The starting design is a nanobody set against an acyl carrier protein from an Eisenbacteria bacterium. All structures and binding effects described here are computed, and none was measured in an experiment.

Target: MDDVLTQQVFSALAKVKPGVGEGLTAERTLESLGLDSLDTITLLFELEDQVGVSIPDEEARSARTVGDVIECIRRLKRVVAAGP

Starting nanobody: QVQLQESGGGLVQPGGSLRLSCAASGSISEINRMGWYRQAPGKQREQVATIRSSGIALYADSVKGRFTISRDNAKNTVYLQMNSLKPEDTAVYYCNAYALDELGIEPSSWGQGTQVTVSS

Predicted structure:
């Protein structure tokens, strides 16, 4: 449970949709959390603010579950860490 | 590195308008997102408005309907039109940019800030 990215994603979701934090698991779909199109855009901006890296639009559009979001960010951060 | 230069701040009476500009320069491959944050004395920095290269924008509730963000991708410049200004809008306004490099990820860049003061 030392996964900072998971905590950051859950925190961002709770900020966008107050009260959602009780039932969050990686298997939940973004749709099942009640997020509309504006909520999803807001989530994207909030995630970038929390993790400090840019998320390309096409990566954001492909995510369907909370787990997809977490793995997208993990992959993007792994690419940066690999360096030149 | 991206360098950000803000301009357009100043002193204005309540109800007045200002237009902020922020120009990005330096070694730029692509700027995915630009935006404005503000920090009043004794308060945390807060998001005011952000805009993606696609034109999709997000506003803080406190400025919705009064502020408009826009961007000129050819000039790598973002603008904030601030109308119906109130004393509570007084703050240092910071420009922020998220750029993409060949790896697709860069830390955000910040300007040095421009003061906006709304006072009678």
């Amino acid at each position: 449970m030392d996964d900072v990215l998971t905590q950051q994603v859950f925190s961002a979701l709770a900020k966008v949709k107050p009260g959602v934090g009780e039932g969050l698991t990686a298997e939940r779909t973004l749709e099942s959390l009640g997020l509309d199109s504006l909520d999803t855009i807001t989530l994207l901006f909030e995630l970038e603010d929390q993790v400090g890296v840019s998320i390309p639009d096409e990566e954001a559009r492909s995510a369907r579950t909370v787990g997809d979001v977490i793995e997208c960010i993990r992959r993007l951060k792994r690419v940066v860490a690999a360096g030149p | 590195q991206v360098q950000l230069q803000e301009s357009g701040g100043g002193l204005v009476q309540p109800g007045g308008s200002l237009r902020l500009s922020c120009a990005a320069s330096g070694s730029i491959s692509e700027i995915n997102r630009m935006g404005w944050y503000r920090q009043a004395p004794g308060k945390q920095r807060e998001q005011v408005a952000t805009i993606r290269s696609s034109g999709i924008a997000l506003y803080a509730d406190s400025v919705k309907g009064r502020f408009t963000i826009s961007r000129d991708n050819a000039k790598n410049t973002v603008y904030l039109q601030m109308n119906s200004l109130k004393p509570e809008d007084t703050a240092v306004y910071y420009c922020n940019a998220y750029a993409l490099d060949e790896l697709g990820i860069e830390p955000s860049s910040w300007g040095q800030g421009t003061q906006v003061t709304v006072s009678s």

Residues are numbered sequentially along each chain, not by an antibody scheme. The nanobody's CDR2 covers the target's helical I41, T42, L44 and F45. Nearby, its R33 and R52 form salt bridges with the target's acidic E48, D49 and D57. CDR3 lies across the target's loop from G52 to S54 and reaches L76, V79 and V80. This design is the first baseline.

## Design 1: Position 33

The mutation is R to H at position 33 in CDR1, where arginine hydrogen-bonds to the target's F45 backbone and pairs with E48 and D49. Predicted affinity is lower, and the binder has no reliable placement. Histidine is shorter and mostly neutral, so it probably cannot replace those salt bridges.

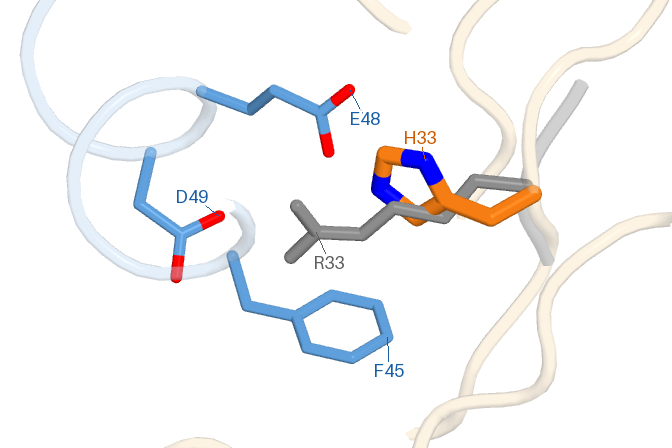
R to H at position 33, overlaid on the baseline pose, with the old side chain gray, the new one orange and target F45, E48 and D49 blue. Here and below, any dashes link polar atoms that lie close in one sampled model; some don't hold up in repeat predictions, and the text doesn't count them.

## Design 2: Charges in CDR3

This design changes E to R at position 102, E to T at 106 and S to R at 108. E102 has no stable contact, while E106 and S108 only graze the target's loop around G52.

Predicted affinity increases, making this the baseline. R108 hydrogen-bonds to the backbones of target D49 and G52, while R102 stays free and T106 brushes V53. Some other CDR3 contacts disappear. A more positive loop plausibly suits this acidic target, though no mutation is tested alone.

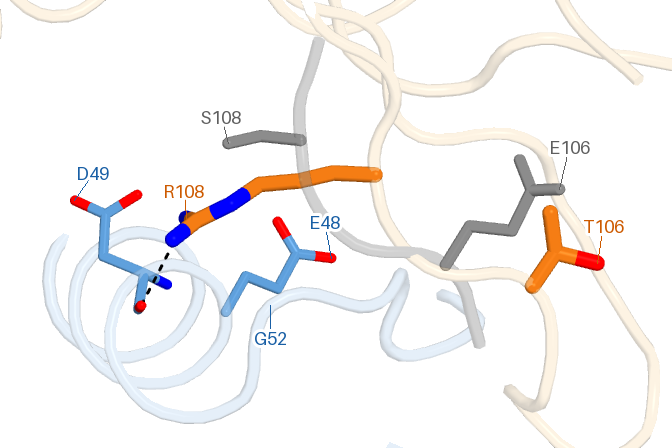
S to R at 108 and E to T at 106, with target E48, D49 and G52.

## Design 3: Positions 32, 50, 98 and 104

Here N goes to D at position 32, T to V at 50, Y to N at 98 and G to V at 104. N32 hydrogen-bonds to target S54, T50 touches F45, Y98 covers E48 and the loop while bonding to D49, and G104 skims V53 and V80.

The set is expected to hurt badly, and its pose is uncertain. Losing the broad ring at 98 is one possible cause.

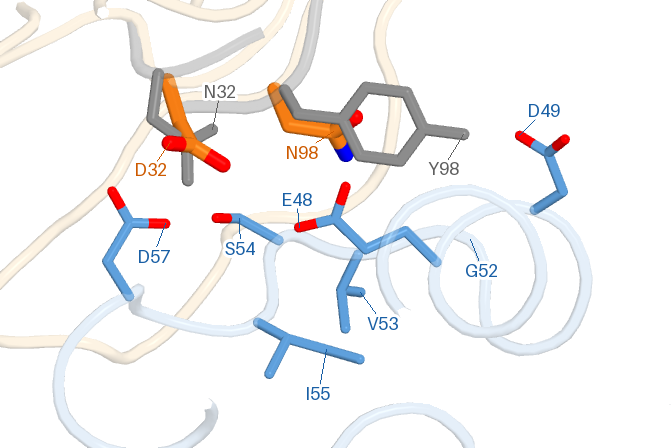
Y to N at 98 and N to D at 32, overlaid on the baseline pose near target E48, D49 and S54.

## Design 4: Positions 32, 98 and 100

N to D at position 32 returns, with Y to S at 98 and L to I at 100. The old residues meet the target's S54, its acidic patch and loop, and P56, respectively.

Predicted affinity is much lower, with no dependable pose. As in design 3, the ring is gone and an acid faces an acidic target; either could be responsible.

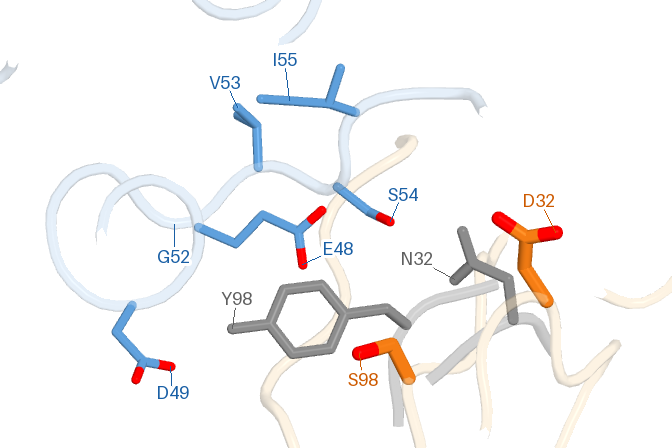
Y to S at 98 and N to D at 32, with target E48, D49 and S54.

## Design 5: Position 58 and CDR3

The mutations are L to Y at position 58, R to K at 102, G to Q at 104 and P to Y at 107. L58 rests on target T42 and F45, R102 is free, and G104 and P107 graze V53.

The design underperforms in silico and lacks a trustworthy pose. Tyrosine may crowd the helix, or replacing glycine and proline may reshape CDR3.

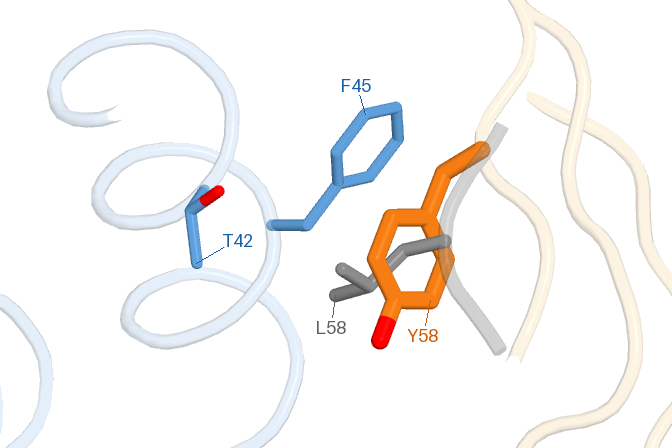
L to Y at 58, beside target T42 and F45.

## Design 6: CDR2 and CDR3

This design takes T to L at position 50, S to Y at 53, Y to F at 98 and D to V at 101. T50 touches target F45, and Y98 covers the loop and bonds to D49. The binder's S53 and D101 have no lasting contacts.

Predicted affinity is higher, and all four enter the baseline. V101 nestles against target V53, L76, V79 and V80, while L50 stays on F45 and Y53 remains free. F98 keeps the ring contacts but loses the bond to D49, which gains one from framework Q47. R108 lets go of target G52. Covering the hydrophobic patch is a likely contributor, although the effects cannot be separated.

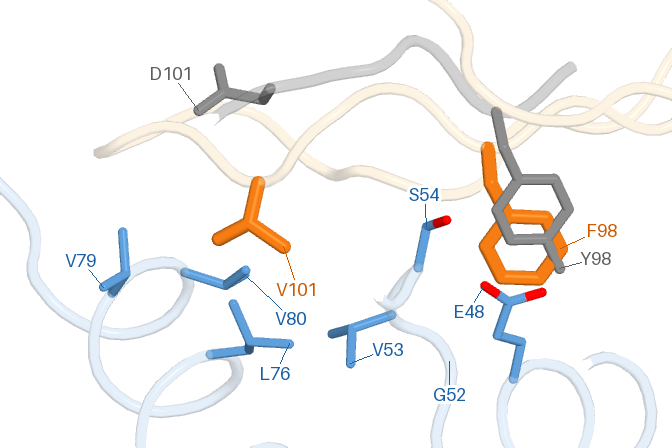
Y to F at 98 and D to V at 101, with target E48, V53, L76, V79 and V80.

## Design 7: Positions 33, 58, 101 and 107

R to H at position 33 joins L to S at 58, V to Y at 101 and P to Q at 107. R33 holds the target's acids, L58 its F45 helix, and V101 and P107 its V53 and V80.

Predicted affinity decreases sharply, and no clear pose emerges. H33 is already unfavorable alone, and disturbing both hydrophobic patches may add to the cost.

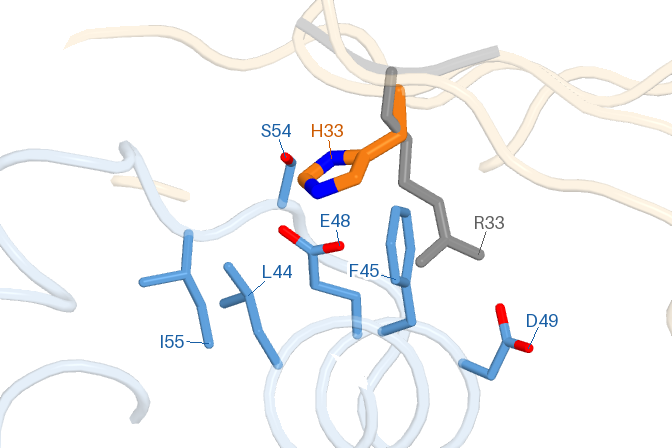
R to H at 33, overlaid on the baseline pose near target F45, E48 and D49.

## Design 8: Positions 52, 58 and 103

Here R becomes I at position 52, L becomes I at 58 and L becomes E at 103. R52 bridges target E48 and D57 and bonds to the I55 backbone. L58 touches T42 and F45, and L103 touches A82.

The design underperforms heavily in silico, with its placement unresolved. Isoleucine can make none of R52's polar links, a plausible part of the loss.

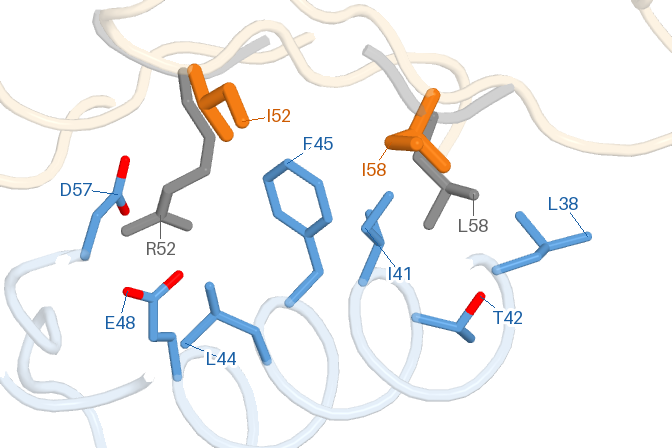
R to I at 52 and L to I at 58, overlaid on the baseline pose near target F45, E48 and D57.

## Design 9: Position 32

N to R at position 32 replaces a hydrogen-bond partner of target S54. Predicted affinity decreases. Arginine leans on that serine without bonding, and V101 loses target V79 and V80, although R108 gains a salt bridge to D49. Positive charge apparently needs the right location.

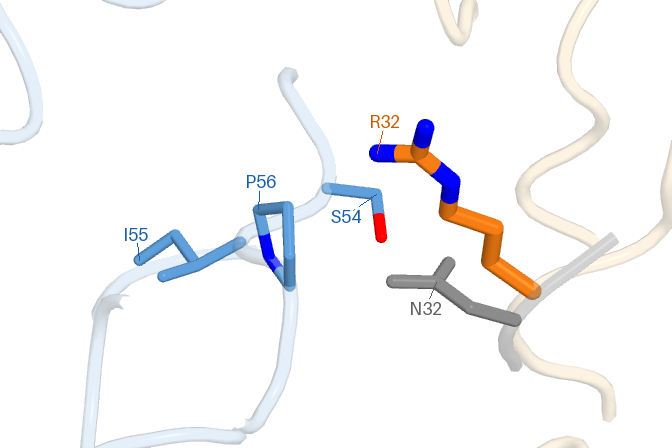
N to R at 32, with target S54, I55 and P56.

## Design 10: Position 57

A to Y at position 57 changes a CDR2 residue with no persistent target contact. It outperforms in silico and becomes the baseline. Tyrosine only brushes target I41 and F45, but the binder's S54 now bonds to target D57, and R108 forms a salt bridge with D49. The benefit may be indirect, through a settling of the pose.

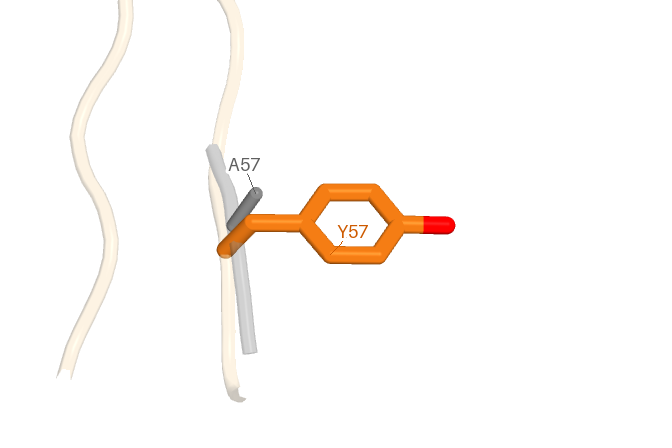
A to Y at 57, with no target residue close enough to draw.

## Design 11: Positions 54, 58 and 101

The mutations are S to T at position 54, L to V at 58 and V to I at 101. The old residues meet target D57, the I41, T42 and F45 surface, and the V53 patch, respectively.

Predicted affinity is far lower. T54 and I101 preserve their contacts, but V58 reaches only F45, suggesting that valine is too short.

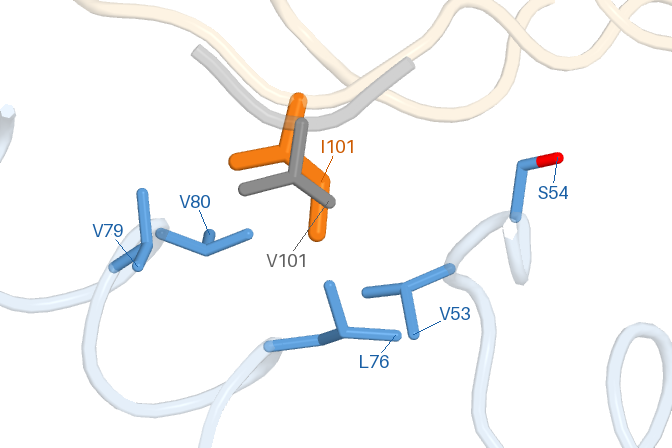
V to I at 101, with target V53, L76, V79 and V80.

## Design 12: Positions 54, 58, 98 and 108

This design changes S to E at position 54, L to F at 58, F to G at 98 and R to S at 108. These sites contact the target's D57, F45 helix, V53 loop and D49, respectively.

Together they are expected to hurt greatly, and the pose is unreliable. Likely liabilities include an acid facing D57, a missing ring and a lost salt bridge.

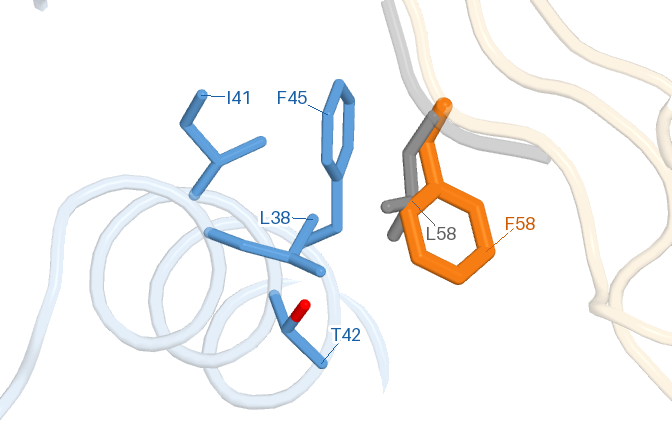
L to F at 58, overlaid on the baseline pose near target I41, T42 and F45.

## Design 13: Positions 33, 50 and 56

R to N at position 33 comes with L to I at 50 and I to V at 56. All three old residues touch target F45, and R33 also pairs with E48 and D49.

Predicted affinity decreases steeply, without a convincing pose. Losing the arginine's charge may matter, as may reshaping the cover over F45.

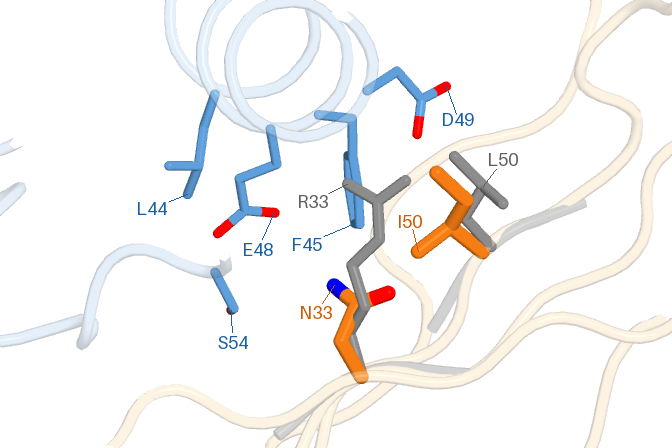
R to N at 33 and L to I at 50, overlaid on the baseline pose near target F45, E48 and D49.

## Design 14: Position 33

R to Q at position 33 swaps the partner of target E48 and D49 for a neutral side chain. Predicted affinity is much lower. Glutamine touches only F45, and V101 loses most of its patch. Together with the histidine result, this suggests that both charge and reach count.

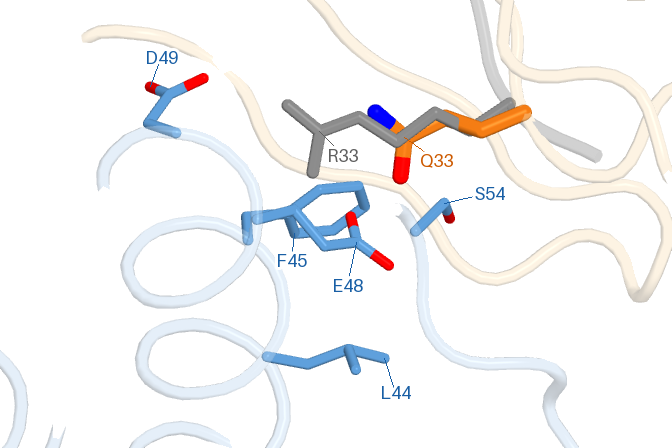
R to Q at 33, with target F45, E48 and D49.

## Design 15: Positions 57, 101 and 108

Here Y goes to T at position 57, V to I at 101 and R to Q at 108. Y57 skims target I41 and F45, V101 covers the V53 patch, and R108 pairs with D49.

The design substantially underperforms in silico. T57 brushes I41, I101 retains only V80, and Q108 merely grazes G52. Since I101 keeps the whole patch in design 11, its retreat may reflect the accompanying mutations.

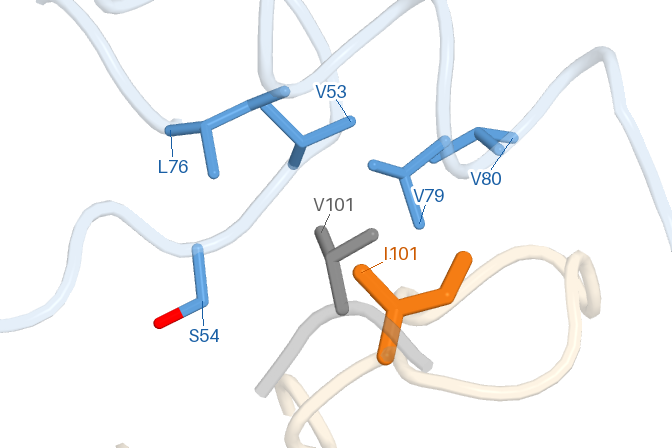
V to I at 101, with target V53, L76, V79 and V80.

## Design 16: Position 51

I to Y at position 51 alters a residue in only faint contact with target F45. It is expected to hurt considerably. Tyrosine finds no stable partner, so contacts explain little. This position usually points into a nanobody's core, where a ring could distort CDR2.

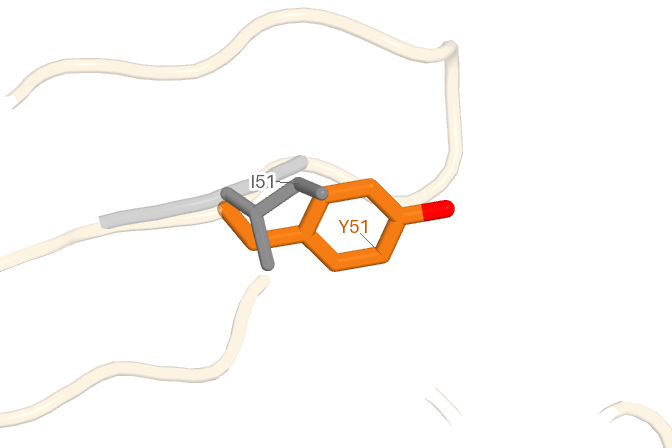
I to Y at 51, with no target residue close enough to draw.

## Design 17: Position 98

F to W at position 98 enlarges the ring lying on target E48, G52, V53 and S54. Predicted affinity is lower. Tryptophan adds contact with D49, but framework Y37 and Q47 lose contacts there, and P107 leaves target V80. The larger ring probably displaces its neighbors.

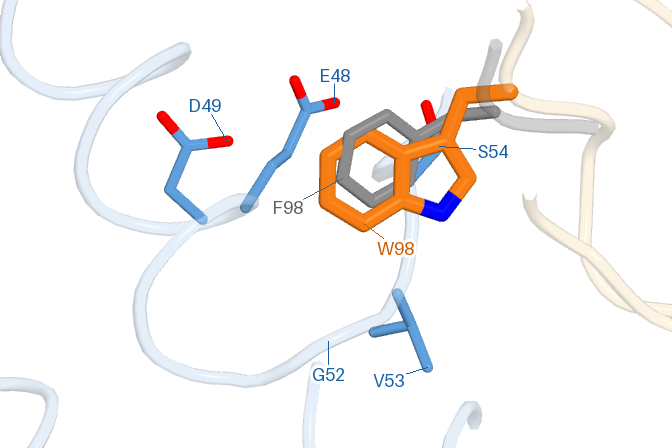
F to W at 98, with target E48, D49, G52, V53 and S54.

## What this target wants

The best overall is design 10, which also carries the mutations of designs 2 and 6. Its modelled interface is confident, and its predicted affinity is far higher than at the start.

Final nanobody: QVQLQESGGGLVQPGGSLRLSCAASGSISEINRMGWYRQAPGKQREQVALIRYSGIYLYADSVKGRFTISRDNAKNTVYLQMNSLKPEDTAVYYCNAFALVRLGITPRSWGQGTQVTVSS

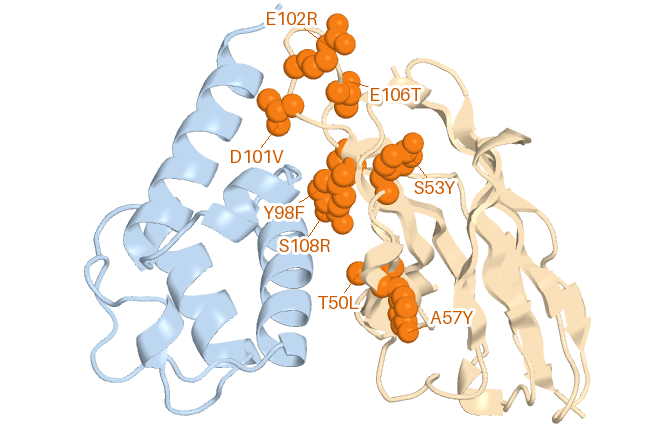
The final complex, with the target pale blue, the binder pale orange and side chains that differ from the start as orange spheres.

The predictions favor arginines that reach the target's E48, D49 and D57. The evidence is clearest for binder position 33, while 52 and 108 change only in groups. The binder's N32, Y37, Q47 and S54 supply supporting hydrogen bonds.

They also favor closely fitted hydrophobic side chains: L50, I56 and L58 around target F45, phenylalanine at 98 over the loop, and valine at 101 against target V53, L76, V79 and V80. Tyrosine at 57 is expected to help from the rim.

The changes to avoid, on these predictions, are removing the arginine at 33, adding one at 32, and putting larger rings at 51 or 98. Designs that shrink 98 or replace L58 also fare poorly, though always with other mutations present.